Biochemist: A tryptophan on one strand of the target offers a broad aromatic face to a binder. The target is the PLAT domain of the allene oxide synthase-lipoxygenase protein from Plexaura homomalla, and the design is a 92-residue minibinder.

Target: AIYNVEVETGDREHAGTDATITIRITGAKGRTDYLKLDKWFHNDFEAGSKEQYTVQGFDVGDIQLIELHSDGGGYWSGDPDWFVNRVIIISSTQDRVYSFPCFRWVIKDMVLFPGEA

Starting design: SLNNYSPKVQDLVIEKIGIRQIFRTRLRNAKSVKELKNLSVSFLLSANNVRDRAMAKDPKDAMKIIDDFFDIHAELKKIFKARKAELEALAA

A model of the two together, with the target as the first chain:
């Protein structure tokens, strides 16, 4: 399946990260491998950004949860200070847009569940 | 101050103030860069915990509490950097 993933990083000072971020998608039919959210020649996850990624993985069917993983590649303090507002996912096999509210600091690992759009 | 928040979350606003005071002190007195890093993680976990409980009680005021934690976070990062520099100078 093809997944379009949009990540909205918080719009306050120190909300962004330059850590390596991966996502794992879990649904009714199973779950994907960890999928890297990366674009060539781009400084991803800056404060206030809404970055869109196209990733390919196992068709999980109706999405039940996602996991965000940060490798903690802090540049001055070690661990990342990434604050995520929400993640939006569109799957090539499903008729709905999935919204995952977060509004939390993502330190190493975080599990997010679908919420209201 | 507290009157800017609904009664539902005032205990959480007090907790936020306590978290700021505790982590200001802990960061200033940290004995190693490793301790500084562990304290920064502990702060972010504490902020997330207060945010989660506030969202369950009053989502509008939870967003205000999140905004306050951004200010606290910026303040604590300055203290982190100052203490790290002190520790590095002592090690030289």
């Amino acid at each position: 399946a093809i997944y379009n993933v949009e990540v909205e990083t918080g719009d306050r000072e120190h909300a962004g990260t330059d850590a390596t971020i991966t996502i794992r998608i879990t649904g009714a039919k199973g779950r994907t491998d960890y999928l890297k959210l990366d674009k060539w020649f781009h400084n991803d996850f800056e404060a206030g950004s809404k970055e869109q990624y196209t990733v390919q993985g196992f068709d999980v069917g109706d999405i039940q949860l996602i996991e965000l993983h940060s490798d903690g590649g802090g540049y001055w303090s070690g661990d990342p200070d990434w604050f995520v507002n929400r993640v939006i996912i569109i799957s090539s096999t499903q008729d709905r847009v999935y919204s995952f509210p977060c509004f939390r600091w993502v330190i190493k690992d975080m599990v997010l569940f679908p919420g209201e759009a | 101050s507290l009157n800017n928040y609904s009664p539902k979350v005032q205990d959480l606003v007090i907790e936020k103030i306590g978290i700021r005071q505790i982590f200001r002190t802990r960061l200033r007195n940290a004995k190693s860069v490793k301790e500084l890093k562990n304290l920064s993680v502990s702060f972010l976990l504490s902020a997330n915990n207060v945010r989660d409980r506030a969202m369950a009680k009053d989502p509008k005021d939870a967003m205000k509490i999140i905004d306050d934690f951004f200010d606290i976070h910026a303040e604590l990062k300055k203290i982190f950097k100052a203490r790290k520099a002190e520790l590095e100078a002592l090690a030289a």

How do they meet?

Structural biologist: Every structure and binding effect here is computed, not measured. That tryptophan is target W105, flanked by L44 and N48 from binder helix 2 and by F70 and H73 from helix 3. Nearby, binder D52 forms a salt bridge with target R104, while binder D67 and D71 pair with target R12.

Biochemist: Each step mutates the best design so far and is compared with it. What does D52W+D67W do?

Structural biologist: It is predicted to be strongly deleterious, and the binder can no longer be placed reliably. Tryptophans cannot replace the aspartates' salt bridges to target R104 and R12. Lost charge pairing or added bulk could be responsible, at either position.

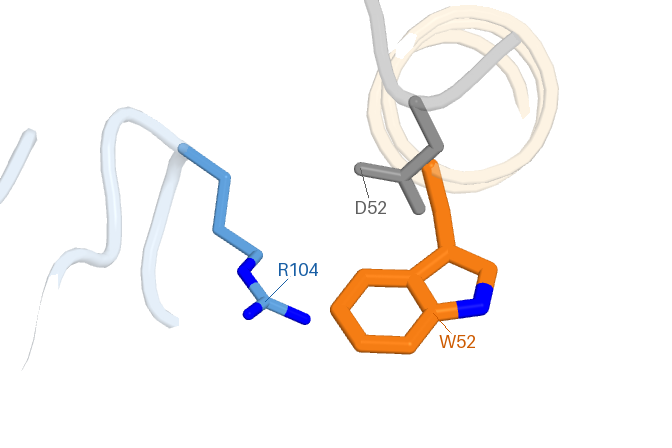
D52W beside target R104, with the old side chain gray, the new one orange and the target blue. Each close-up shows one of several predicted models, with close polar atoms joined by dashes; some don't hold up in repeat predictions, and the text doesn't count them.

Biochemist: And R51D, in helix 2?

Structural biologist: The predicted effect is sharply negative. Binder R51 hydrogen-bonds to the backbone of target C102 and F103, and rests against target R104 despite their like charges. Aspartate might seem a better partner, but it yields no dependable pose. Perhaps it is too short and polar to cover this patch.

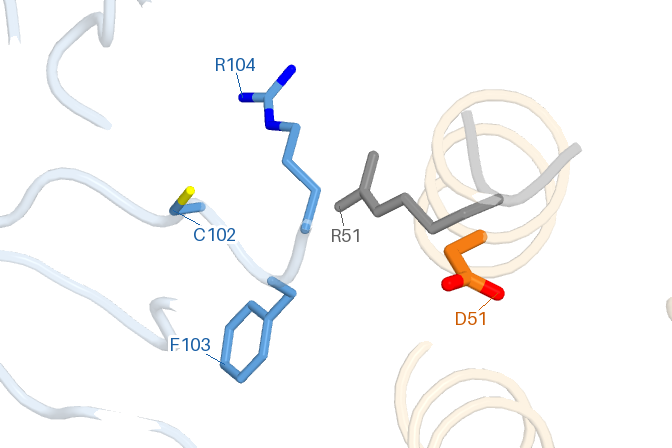
R51D with target C102, F103 and R104.

Biochemist: How does L44F+F70V fare?

Structural biologist: It is far inferior by the score. Binder L44 lies against target W105 and I107, and binder F70 against target R12, F83 and W105. Enlarging one and shrinking the other plausibly spoils the fit around the tryptophan, though the new pose is too uncertain to show how.

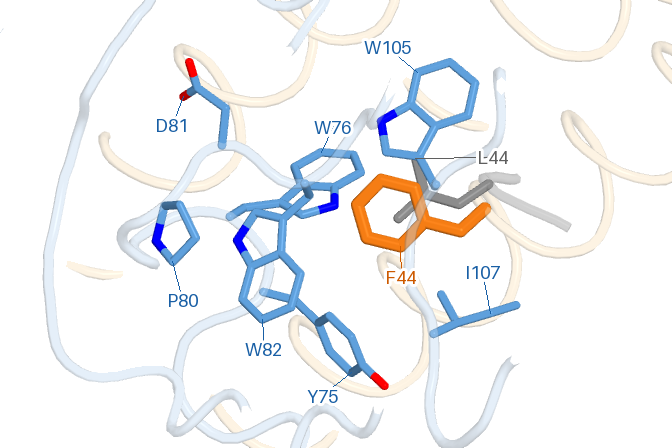
L44F among target residues including Y75, W76, W105 and I107.

Biochemist: What about K77V+K81I, in helix 3?

Structural biologist: That is predicted to be neutral, so it is not kept. Valine retains binder K77's packing against target H14 and W76 but loses its salt bridge to target D81. Binder position 81 makes no lasting contact either way. New contacts elsewhere, including binder F43 with target W76, may compensate.

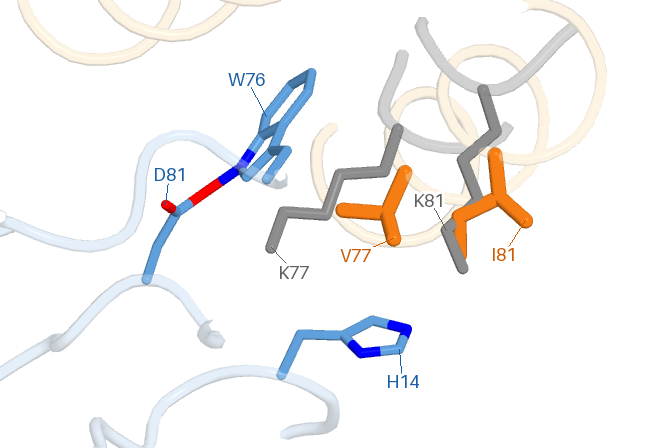
K77V+K81I with target H14, W76 and D81.

Biochemist: And L44F+D52E?

Structural biologist: The predicted effect is strongly negative, with no trustworthy placement. Glutamate keeps the charge that pairs with target R104 but reaches farther, while phenylalanine may crowd target W105 and I107. Both steps containing L44F fare badly, which casts suspicion on it without isolating it.

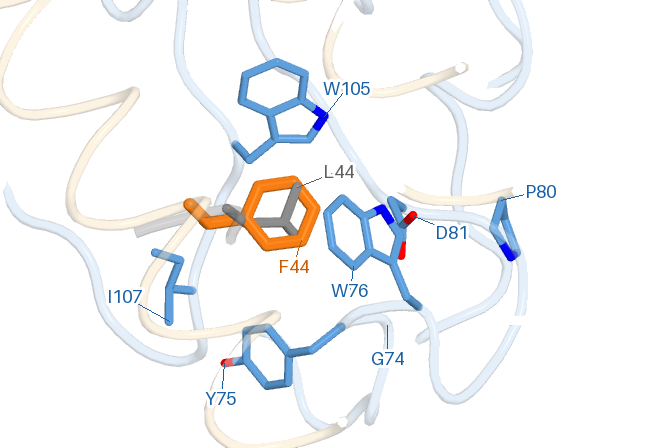
L44F near target residues including G74, Y75, W105 and I107.

Biochemist: What happens with K37H+K77Q?

Structural biologist: The score is about level, and the starting design stays. In helix 2, H37 trades lysine's contact with target S77 for packing against target G74 and Y75, with a hydrogen bond to the G74 backbone. Binder Q77 keeps target W76 but lets go of H14 and D81. The gains and losses may cancel.

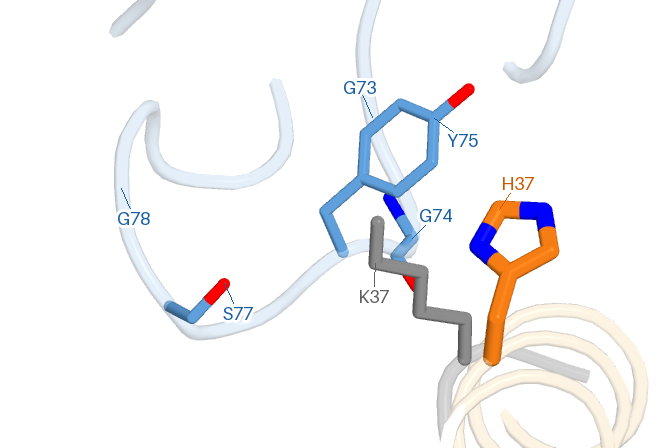
K37H beside target G73, G74, Y75, S77 and G78.

Biochemist: And N48Y+K77N?

Structural biologist: It is predicted to be highly deleterious, leaving the pose unresolved. Binder N48 fits against target R104 and W105 and hydrogen-bonds to the W105 backbone, an arrangement a bulky tyrosine probably cannot copy. Other replacements of binder K77 are tolerated, so I suspect N48Y more.

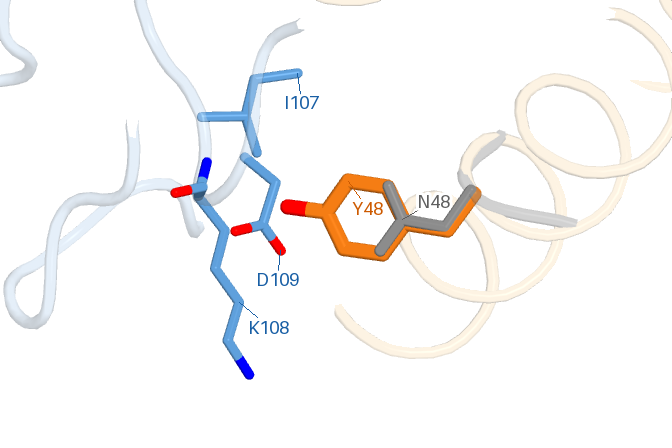
N48Y with target I107, K108 and D109, the old binder overlaid on the new pose.

Biochemist: What does N48R+M63L give?

Structural biologist: A design far inferior by the score, with no reliable docking. A long cation replaces the small amide beside positively charged target R104, which may cause repulsion. In helix 3, M63L also reshapes a side chain that touches target F103, so the blame cannot be assigned.

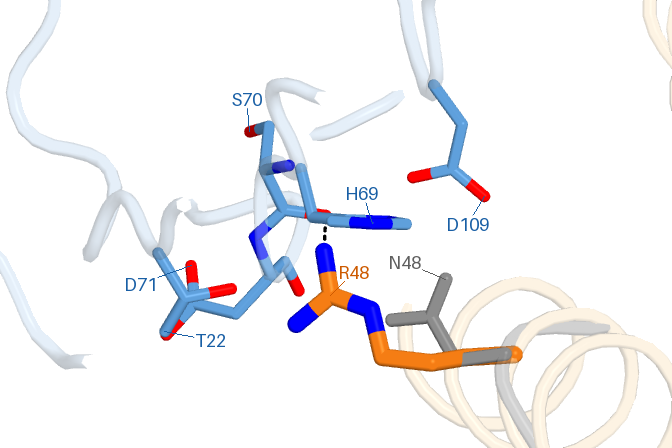
N48R with target T22, H69, S70, D71 and D109, the old binder overlaid on the new pose.

Biochemist: And N48L+D52F?

Structural biologist: The predicted effect is again very negative, and no credible pose emerges. Leucine is close to asparagine in size, but its side chain cannot hydrogen-bond to the target W105 backbone. Nor can phenylalanine form a salt bridge with target R104. At least one of these positions seems to need its polar chemistry.

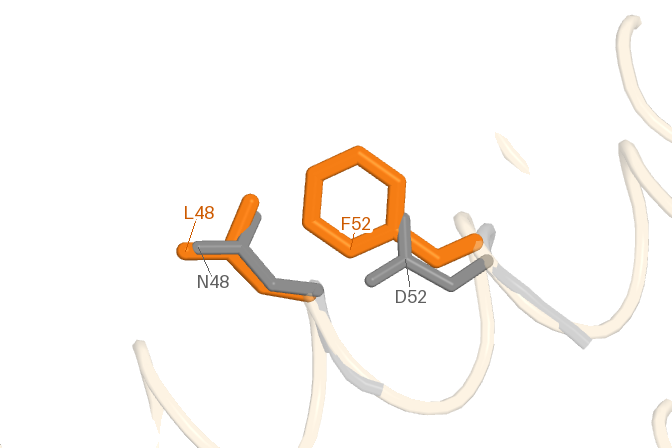
N48L+D52F, with the old binder overlaid on the new pose.

Biochemist: How about H73F?

Structural biologist: It is predicted to be neutral and is not carried forward. The new ring keeps target H14 and exchanges W105 for W76 and D81, while binder K77 loses its salt bridge. This position apparently accommodates either ring.

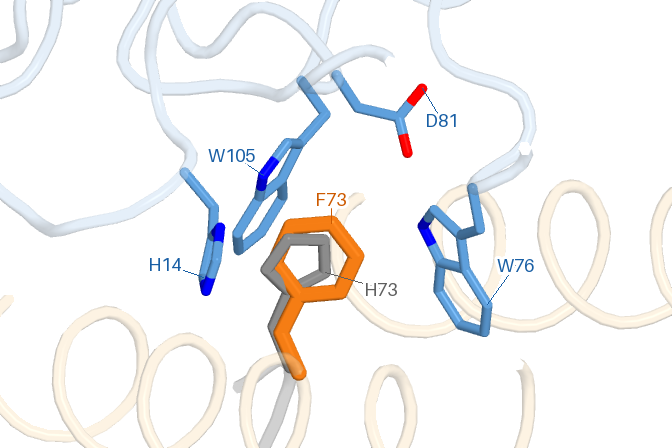
H73F with target H14, W76, D81 and W105.

Biochemist: And K16R+G18Q, in helix 1?

Structural biologist: That is inferior by the score. Neither position touches the target consistently, before or after. Elsewhere, binder H73 leaves target H14 and hydrogen-bonds to target W76, but the contacts do not explain the decline.

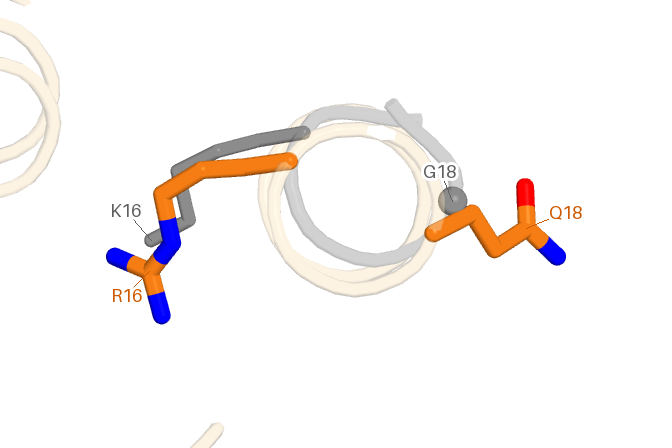
K16R+G18Q, with no target residue near enough to draw.

Biochemist: What does S40P do, in helix 2?

Structural biologist: It is predicted to be beneficial and becomes the best design so far. Serine has no stable contact here, whereas proline nestles against target Y75 and W76. Binder F43 and L76 also meet W76, while binder K77 loses target H14 and D81. Nonpolar packing around this aromatic loop may outweigh those losses.

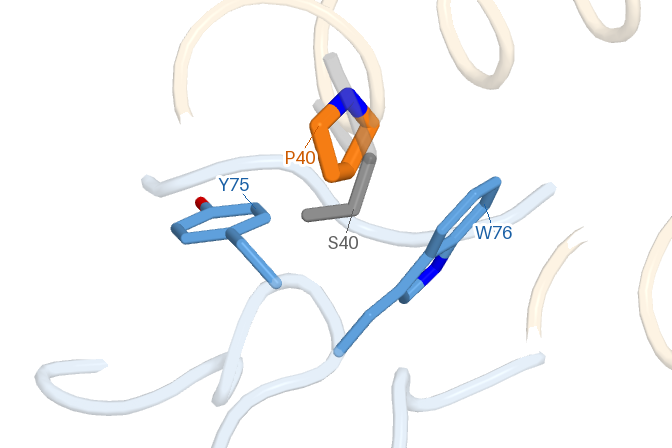
S40P with target Y75 and W76.

Biochemist: With P40 in place, what about F43I+D67Y?

Structural biologist: The predicted effect is negligible, so neither is kept. Binder I43, in helix 2, still touches target W76. Binder Y67 lies against target R12 in place of the salt bridge, so that charge pair appears replaceable, at least in this combination.

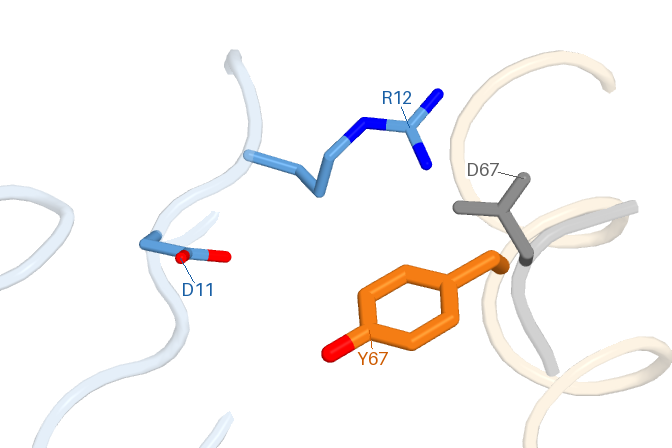
D67Y with target D11 and R12.

Biochemist: And V41I+K60T?

Structural biologist: The pair is slightly superior by the score, and both carry forward. In helix 2, position 41 shifts from target Y75 to G74, and binder K37 takes over from P40 against Y75. Binder position 60 has no persistent contact with either side chain. These small shifts do not clearly explain the gain.

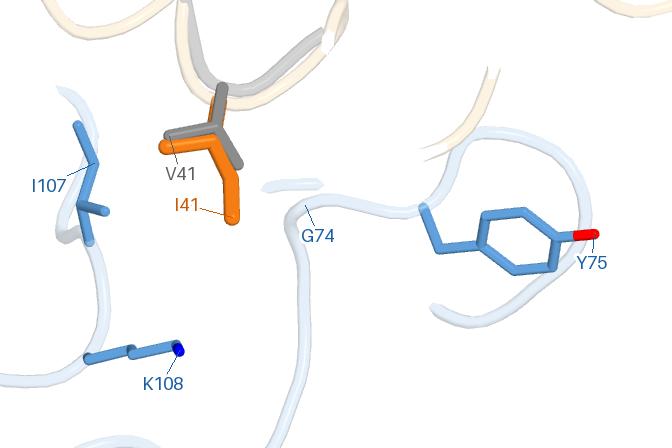
V41I with target G74, Y75, I107 and K108.

Biochemist: How does L45I+R51I fare?

Structural biologist: The predicted effect is positive, and both helix 2 mutations join the best design so far. Binder I45 only grazes target I107, where leucine packs properly. Binder I51 gives up arginine's hydrogen bond to the target C102 backbone and settles against target F103, as does binder M55. Binder P40 and I41 also regain target Y75. Covering F103 and removing a positive charge beside target R104 may help, which would fit aspartate's poor showing at 51, but neither mutation is tested alone.

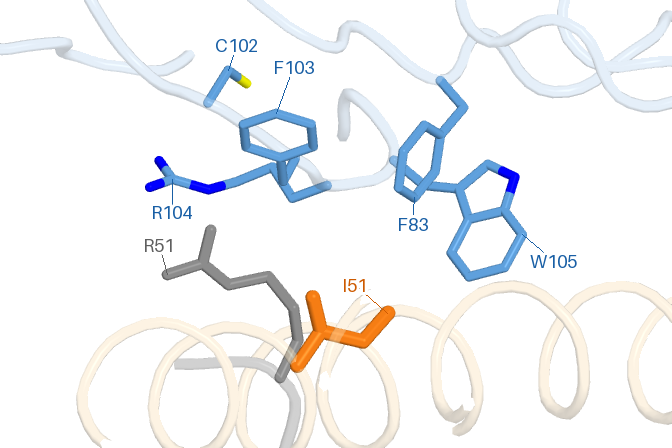
R51I with target F83, C102, F103, R104 and W105.

Biochemist: And K81M?

Structural biologist: It is predicted to be neutral, and lysine stays. Either side chain merely brushes target W76, so this position is probably too peripheral to matter much.

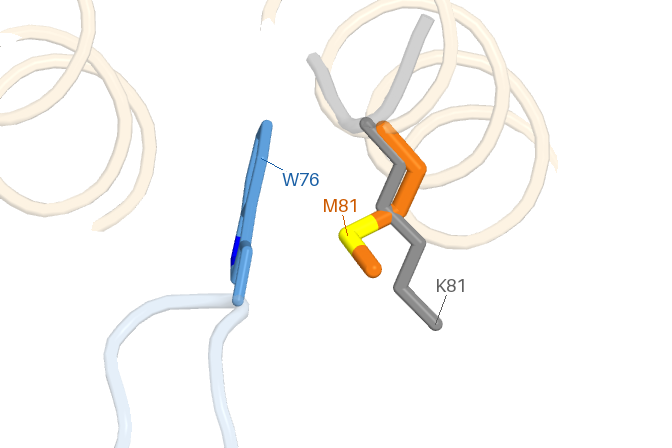
K81M with target W76.

Biochemist: What about P40I?

Structural biologist: It is predicted to be deleterious. Isoleucine loses proline's packing against target Y75 and W76 and scarcely reaches target P80. Binder I41 also loses Y75, while binder F43 loses its packing, and H73 its hydrogen bond, with W76. A bulkier, branched side chain may displace the aromatic loop.

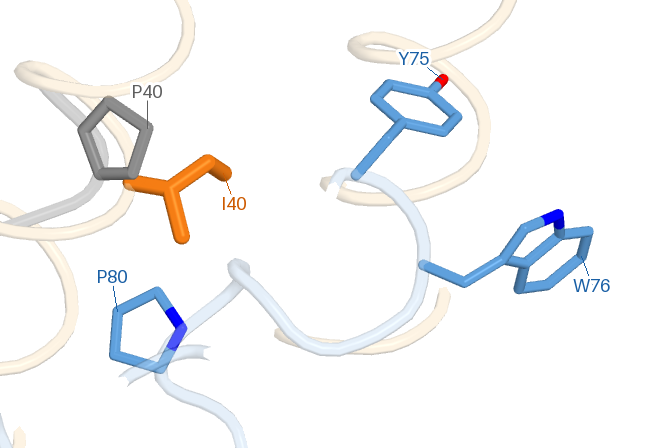
P40I with target Y75, W76 and P80.

Biochemist: And P40S?

Structural biologist: The score is essentially unchanged, so proline stays. Serine now touches target Y75 and W76 and hydrogen-bonds to the Y75 backbone, unlike in the starting design. Proline's earlier advantage therefore seems to depend on context: with the later mutations present, either compact residue fits.

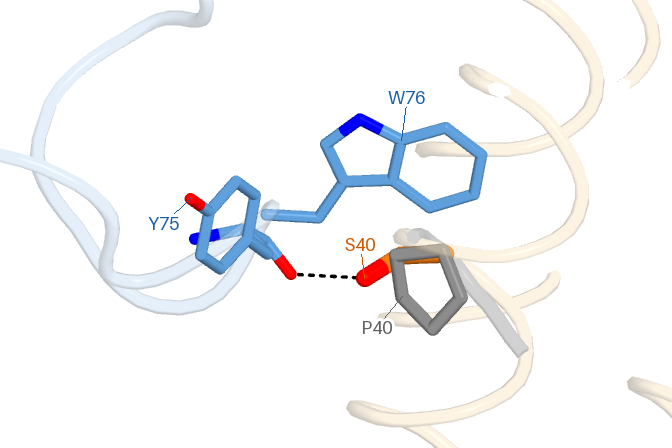
P40S with target Y75 and W76.

Biochemist: Which design is best overall?

Structural biologist: The one carrying S40P+V41I+L45I+R51I+K60T. It is far superior to the start by the score, although its interface is predicted with only moderate confidence.

Final design: SLNNYSPKVQDLVIEKIGIRQIFRTRLRNAKSVKELKNLPISFLISANNVIDRAMAKDPTDAMKIIDDFFDIHAELKKIFKARKAELEALAA

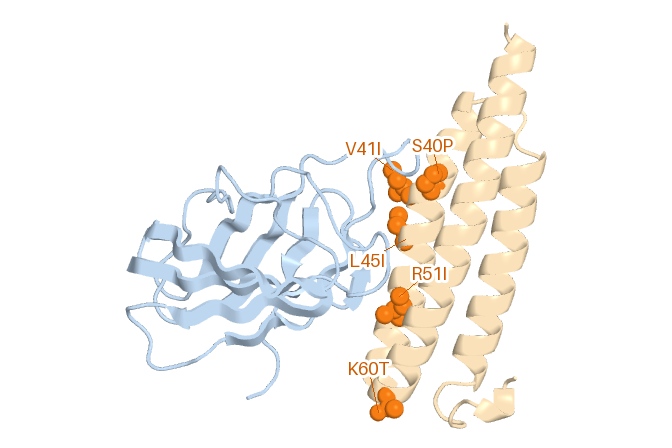
The final complex, with the target pale blue, the binder pale orange and side chains that differ from the start as orange spheres.

Biochemist: So what does this target want from a binder?

Structural biologist: The predictions favor close, largely nonpolar coverage of its aromatic residues by helices 2 and 3. Binder L44, A47, F69 and F70 surround target W105. Binder I51, M55, M63 and I66 cover target F103, with I66 and F70 reaching target F83. At the target's Y75 and W76 loop, the preference is for a compact proline or serine at binder position 40, with binder I41 against Y75 and F43, H73, L76, K77 and F80 around W76.

The predictions also favor keeping binder N48 for its hydrogen bond to the target W105 backbone. Binder D67 and D71 supply acids for target R12, though tyrosine appears acceptable at 67, as does phenylalanine at 73. The lysine charges at binder 77 and 81 seem dispensable.

They argue against aspartate at binder 51 and isoleucine at 40. Less certainly, since these mutations only come in pairs, they discourage enlarging L44, shrinking F70, or replacing N48 or D52.